# Side-chain replacements in a minibinder against a DUF423 protein

The surface that this binder covers is a broad, mostly nonpolar face formed by several helices of a DUF423-domain-containing protein from leotiomyceta. Glycines and alanines leave flat stretches between its phenylalanines and leucines, while arginine and lysine side chains lend positive charge to parts of it. The binder, a 65-residue minibinder, lays two helices across this face.

Target sequence: MATDETSPLLPNVESEEPARNQNTMSGTLFWRTGAVFGAAAVGLGAFGAHGLKKRISDPNKLANWSTAAQYQLIHSVALLVASNNPVAGTLFTAGMTMFSGSLYALTLDTERFRFLGPVTPLGGLCLMAGWLALAFGKRGAGLRWPRT

Starting binder sequence: SEEEKALLRFPISALKINKSMLEEALKKLEEDGGPDDADDIIMLKIIIKAFDKEIAQLEKALANA

A model of the two together, with the target as the first chain:
């Protein structure tokens, strides 16, 4: 009676922690979103190198665009790695949007988007905070992929 | 749950803001473009479609949360 450990109930009663379910949802969200942002970073970088270069003569604006695309690509990869760390993932997403997004807007139309100037350094701080959250903030170590 | 909805609303907003910047770049090319810009226009349109697809998937998840 007590020695029958082959009961199906024991395998079926293994607890699923709520944190694992949240991490699985968070991981899927940041994986796909990171891949989409990464694709955009490649395309925007290519646009900066020849399409935008034909229209903007200011080398500082072209350099800012290039930096924005490079930071977006790097932190898109960081977002894939943050699949088990939703704080880091959120900070990377916000940081890329603020840092790279403001630089793109300021480059495309400086006069219209001048008010975004202070947003760029705040975005950089968000990206830095994302890396610190990745280094110190997670509860479970390592990359885990959801099963089905 | 309201917490799941909040977690989905933020990346949806971020994607829409980034899509808006892609659309500004595309608009500039379509207004001023010549034959030399065709590849860039196609590339930006593909990227915008990818953003639309991800936004739609997240909005579907939000509606079901």

All structures and outcomes described here are computed, and none has been confirmed by experiment. Each step makes one replacement in the running best, which at first is the starting design.

1. Where L58M is made, the binder's predicted affinity is preserved. Leucine at this position in the second helix rests against target L29, and methionine does the same. Some contacts shift elsewhere, with binder N18 moving its hydrogen bond from target T97 to Q72, but one nonpolar side chain appears to serve about as well as the other. The running best keeps leucine.

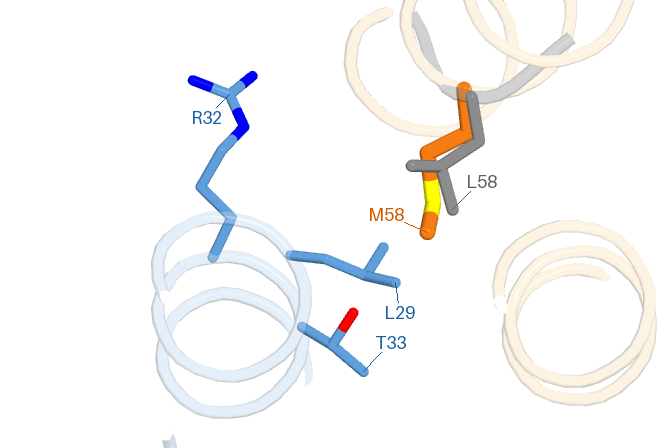
L58M beside target L29, R32 and T33, with the old side chain in gray, the new one in orange and the target's residues in blue. The close-ups each come from a single predicted structure, whose polar contacts are dashed; the description keeps to bonds found in a majority of the models.

2. A14M is worth a look, because it leaves modelled binding essentially where it was. The alanine, in the first helix, only grazes target F37, T93 and T97, whereas the longer methionine settles against T93 and T97. Elsewhere, binder E54 loses its hydrogen bond to target T33. Closer packing evidently need not bring a net gain, and the replacement is set aside.

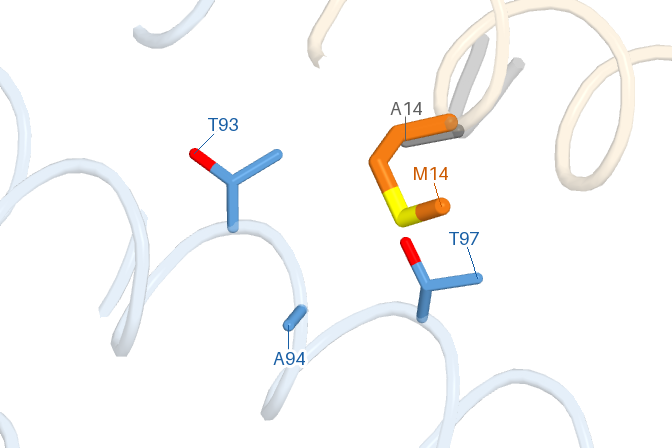
A14M with target T93, A94 and T97.

3. Computed affinity after L7I stands level with that of the running best. Leucine and isoleucine are isomers, and from this site early in the first helix each makes only glancing contact with target L29. Moving the branch point probably matters little when the side chain is so lightly engaged. Leucine stays.

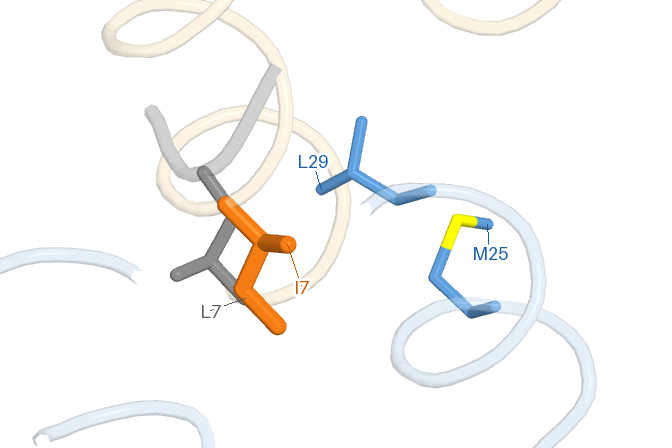
L7I shown with target M25 and L29.

4. Note that L44R is expected to weaken the complex greatly. Binder L44, in the second helix, only brushes the target's own L44. With arginine in its place the binder cannot be positioned reliably on the target, so no new contacts can be described. One plausible reading is that a long, charged side chain is poorly tolerated beside this nonpolar surface, although it might also disturb packing between the binder's helices. The replacement is dropped.

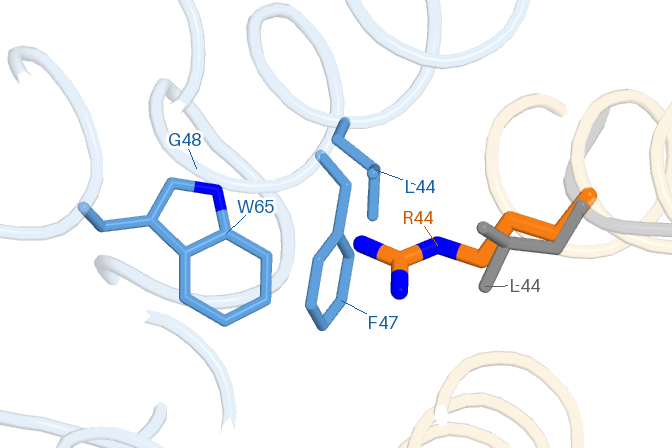
L44R, with the variant laid onto the earlier design's pose, near target L44, F47, G48 and W65.

5. If D37W is made, the binder is predicted to bind about equally well. The aspartate, near the start of the second helix, forms salt bridges with target K54 and R55. Tryptophan gives these up and lies against target H50, G51 and K54. The new packing may offset the lost charge pairing, or the salt bridges may be worth little to begin with. The running best is unchanged.

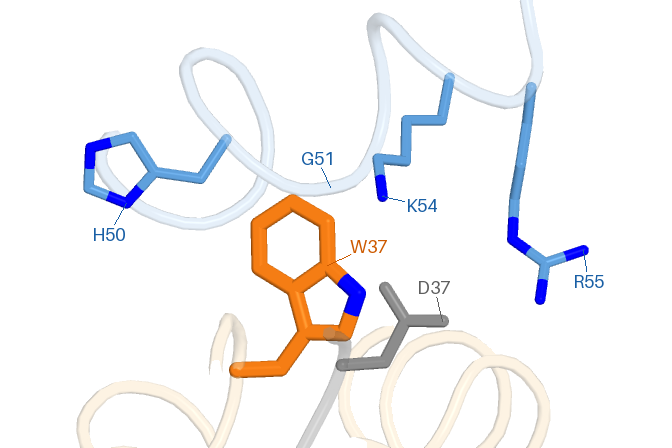
D37W alongside target H50, G51, K54 and R55.

6. Where A50Y is made, computed affinity holds steady. The alanine in the second helix sits just within reach of target V36, and tyrosine finds no lasting contact with the target at all. An aromatic ring offers a large surface, but it presumably helps only if something lies against it. Alanine is retained.

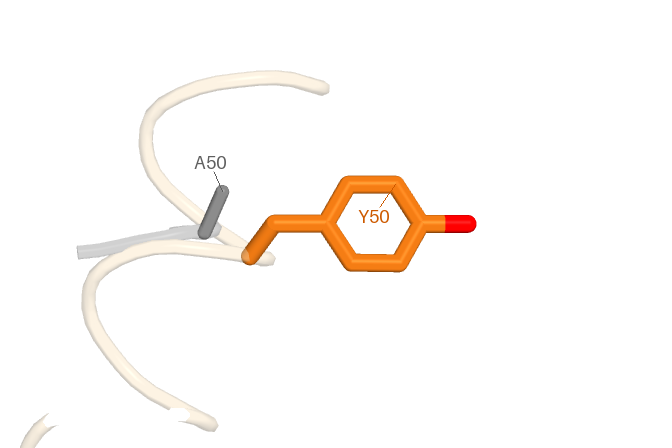
A50Y, with no target residue close enough to be drawn.

7. M43V is worth a look, because it impairs predicted binding. Methionine extends from the second helix across target G43, A46 and F47, while valine scarcely reaches G43. Glycine and alanine project very little from a helix, so the binder probably has to supply the length that closes the gap, and a short, branched side chain cannot. Methionine stays.

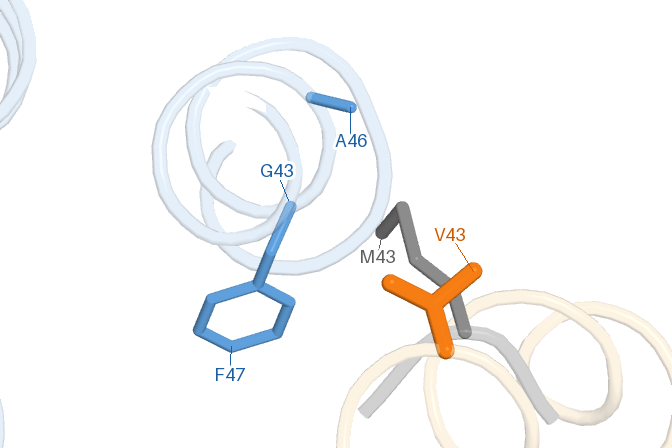
M43V with target G43, A46 and F47.

8. Predicted affinity after K28I stands far above that of the running best. The lysine, late in the first helix, leans on target L108 and donates a hydrogen bond to its backbone. Isoleucine instead lies against target F47 and R55. A compact nonpolar group likely suits the phenylalanine ring, and it also removes a positive charge from the neighborhood of the arginine. Among other shifts, binder L22 gains packing with target A40 and binder L44 with target G43, while salt bridges from binder E24 to target R112 and from binder D37 to target R55 are lost. K28I is carried forward.

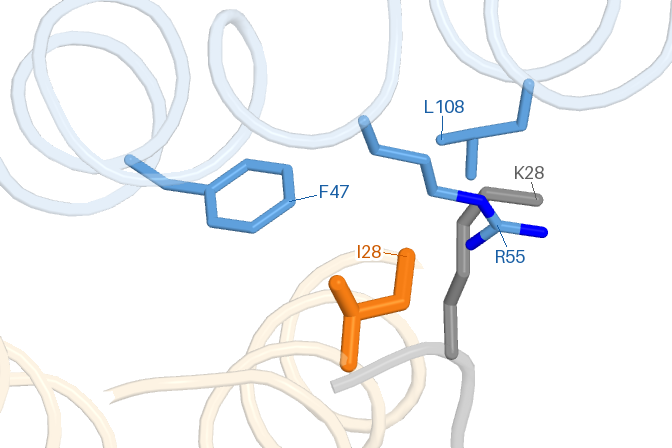
K28I shown with target F47, R55 and L108.

9. Note that I28E is expected to weaken the complex relative to the new running best. Glutamate still touches target F47 but loses the contact with R55, and it forms no salt bridge there despite its opposite charge. Since both lysine and glutamate fare worse than isoleucine, the position appears to favor nonpolar packing over a charge of either sign. Isoleucine remains.

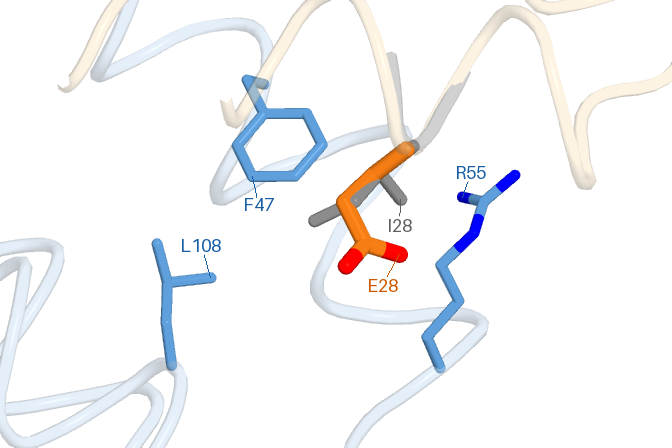
I28E beside target F47, R55 and L108.

10. If P11V is made, the binder is predicted to bind better. In the running best, the proline makes only slight contact with target T33. Valine fits against both target L29 and T33, and binder E4 comes to rest on target M25. Proline also lacks the amide hydrogen needed for regular helical hydrogen bonding, so the gain may reflect a better-formed first helix as well as closer packing. P11V joins K28I in the running best.

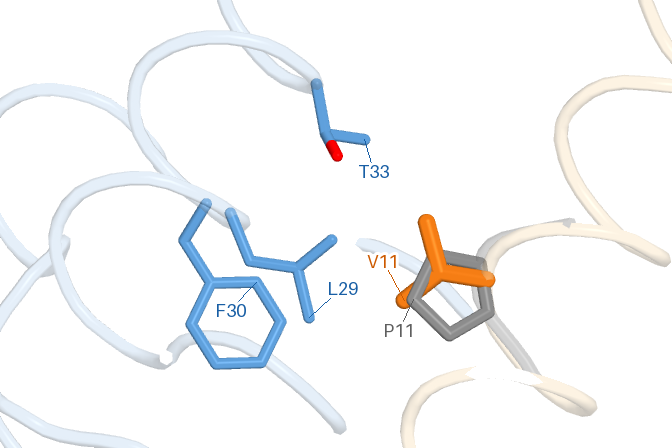
P11V with target L29, F30 and T33.

11. Where I47Y is made, modelled affinity falls. Isoleucine, midway along the second helix, covers target A39 and A40. Tyrosine keeps A39 but exchanges A40 for G43. Contacts appear elsewhere, including a salt bridge from binder E31 to target R55, without making up the difference. The ring and its hydroxyl may be too bulky or too polar for close approach to this flat patch. Isoleucine is kept.

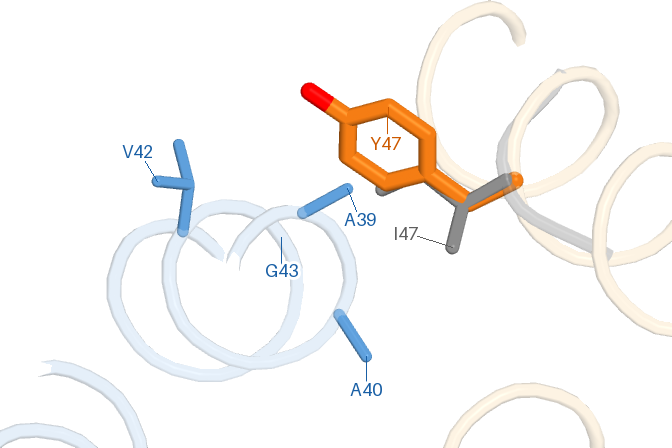
I47Y alongside target A39, A40, V42 and G43.

12. D32W is worth a look, because it does not appreciably move predicted binding. In the running best, this aspartate at the end of the first helix forms a salt bridge with target R55. Tryptophan lies against target K54 instead, and binder L29 gains contact with target G51. As at binder position 37, trading a charge pair for aromatic packing seems to be an even exchange. The replacement is not kept.

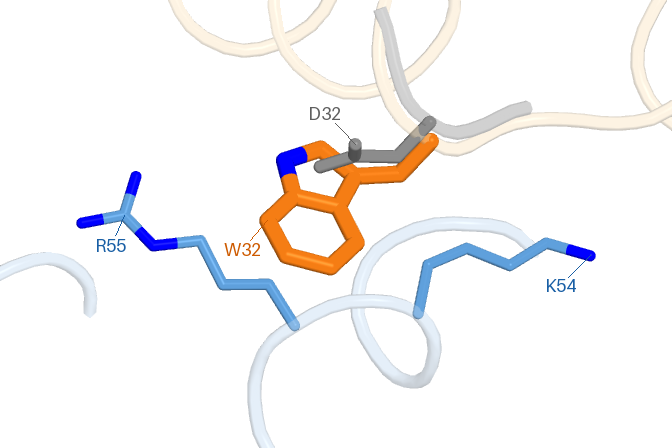
D32W with target K54 and R55.

13. Computed affinity after E4T is on a par with that of the running best. Glutamate, near the binder's amino terminus, rests on target M25, whereas the shorter threonine only skims target Q22 and M25. Loosening this peripheral contact has no clear cost, which suggests that it contributes little. Glutamate stays.

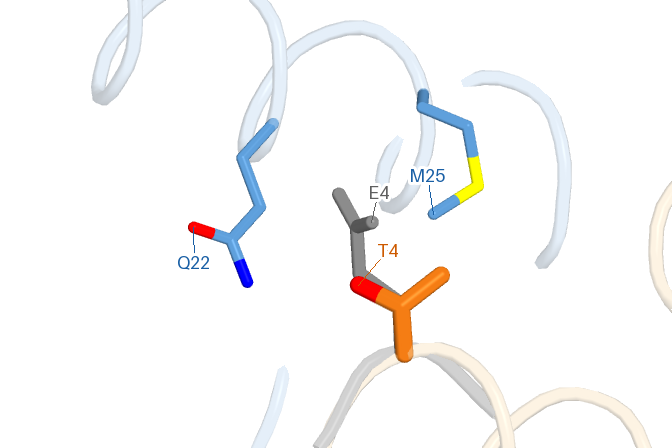
E4T shown with target Q22 and M25.

14. Note that E54D is expected to leave the strength of the complex unchanged. From this site in the second helix, both acids lie against target R32 and form a salt bridge with it. Aspartate is shorter by a methylene group, a difference that the flexible arginine can probably absorb. The running best keeps glutamate.

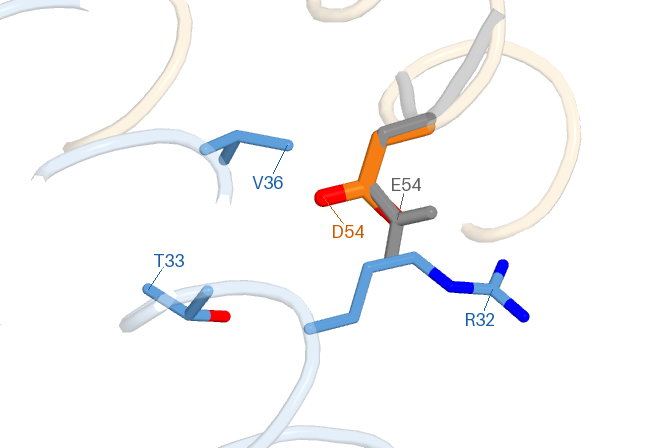
E54D beside target R32, T33 and V36.

15. If D37S is made, the binder is expected to bind about as well as before. The aspartate's salt bridge with target K54 gives way to a faint contact from serine, while binder E31 picks up a salt bridge with target R55. That pairing may compensate, but the similar result with tryptophan in step 5 suggests that position 37 is simply permissive. Aspartate is retained.

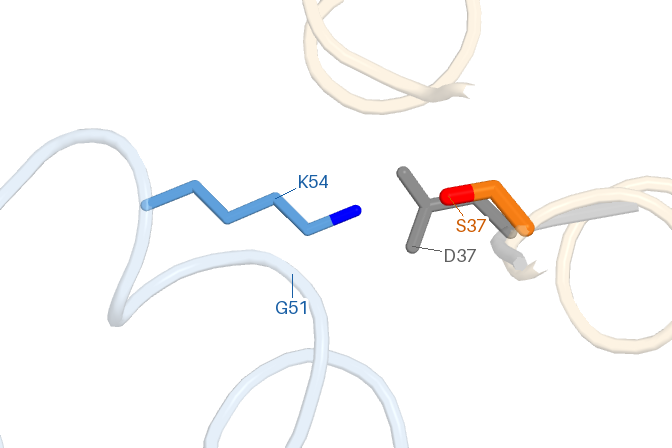
D37S with target G51 and K54.

16. Where L58N is made, predicted affinity climbs. Leucine lies against target L29, whereas asparagine forms a hydrogen bond with target R32, and binder Q57 loses its own bond to that arginine. In the first helix, binder L7 now meets target S26 and binder L8 covers target L29. Methionine, which kept leucine's contact in step 1, made no clear difference. The benefit may therefore come from the polar link to R32, from the closer seating of the first helix, or from both. L58N is carried forward.

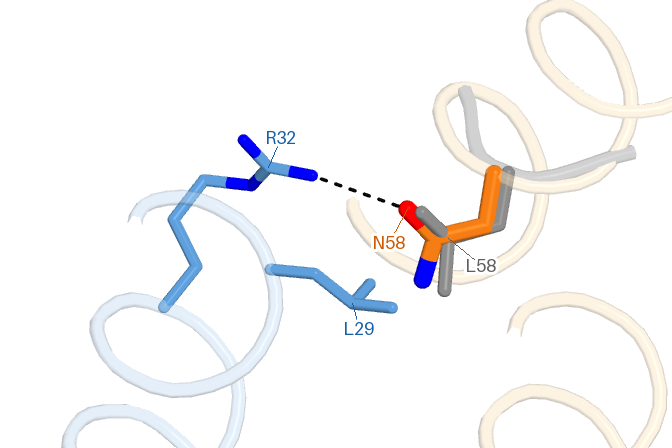
L58N alongside target L29 and R32.

The best design overall combines K28I, P11V and L58N. It is predicted to bind far better than the starting design, and its interface is modelled with confidence.

Final binder sequence: SEEEKALLRFVISALKINKSMLEEALKILEEDGGPDDADDIIMLKIIIKAFDKEIAQNEKALANA

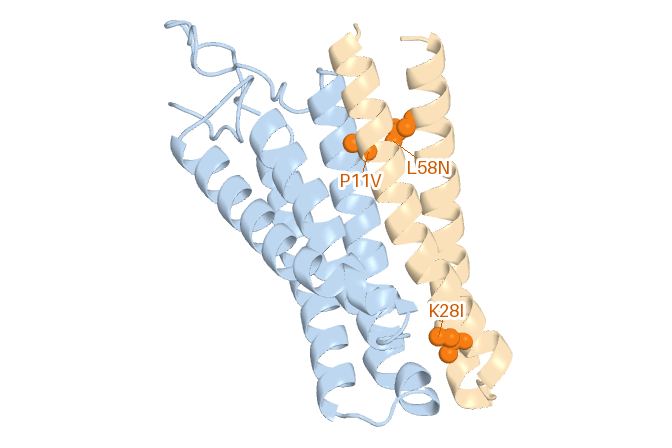
The whole final complex, with the target in pale blue, the binder in pale orange and the side chains that differ from the start as orange spheres.

Against this target, the predictions favor a nonpolar binding face whose side chains match the height of the surface beneath them. In the binder's first helix, they favor isoleucine at position 28 against target F47 and R55, and valine at position 11 against target L29 and T33. In the second helix, they favor the reach of methionine at 43 and the moderate bulk of isoleucine at 47 over the target's glycine and alanine patch, with leucine retained at 44. Binder F10, L15, L22 and F51 add nonpolar contacts, and binder N18 and D40 form hydrogen bonds with target Q72 and H50, although no step tests these positions.

Around target R32, the predictions favor asparagine at binder position 58 and accept either acid at 54. They are indifferent to the replacements tried at binder positions 4, 7, 14, 32, 37 and 50, even the large aromatic ones. They count against proline at 11, a charge of either sign at 28, a short branched side chain at 43, tyrosine at 47 and, by a wide margin, arginine at 44.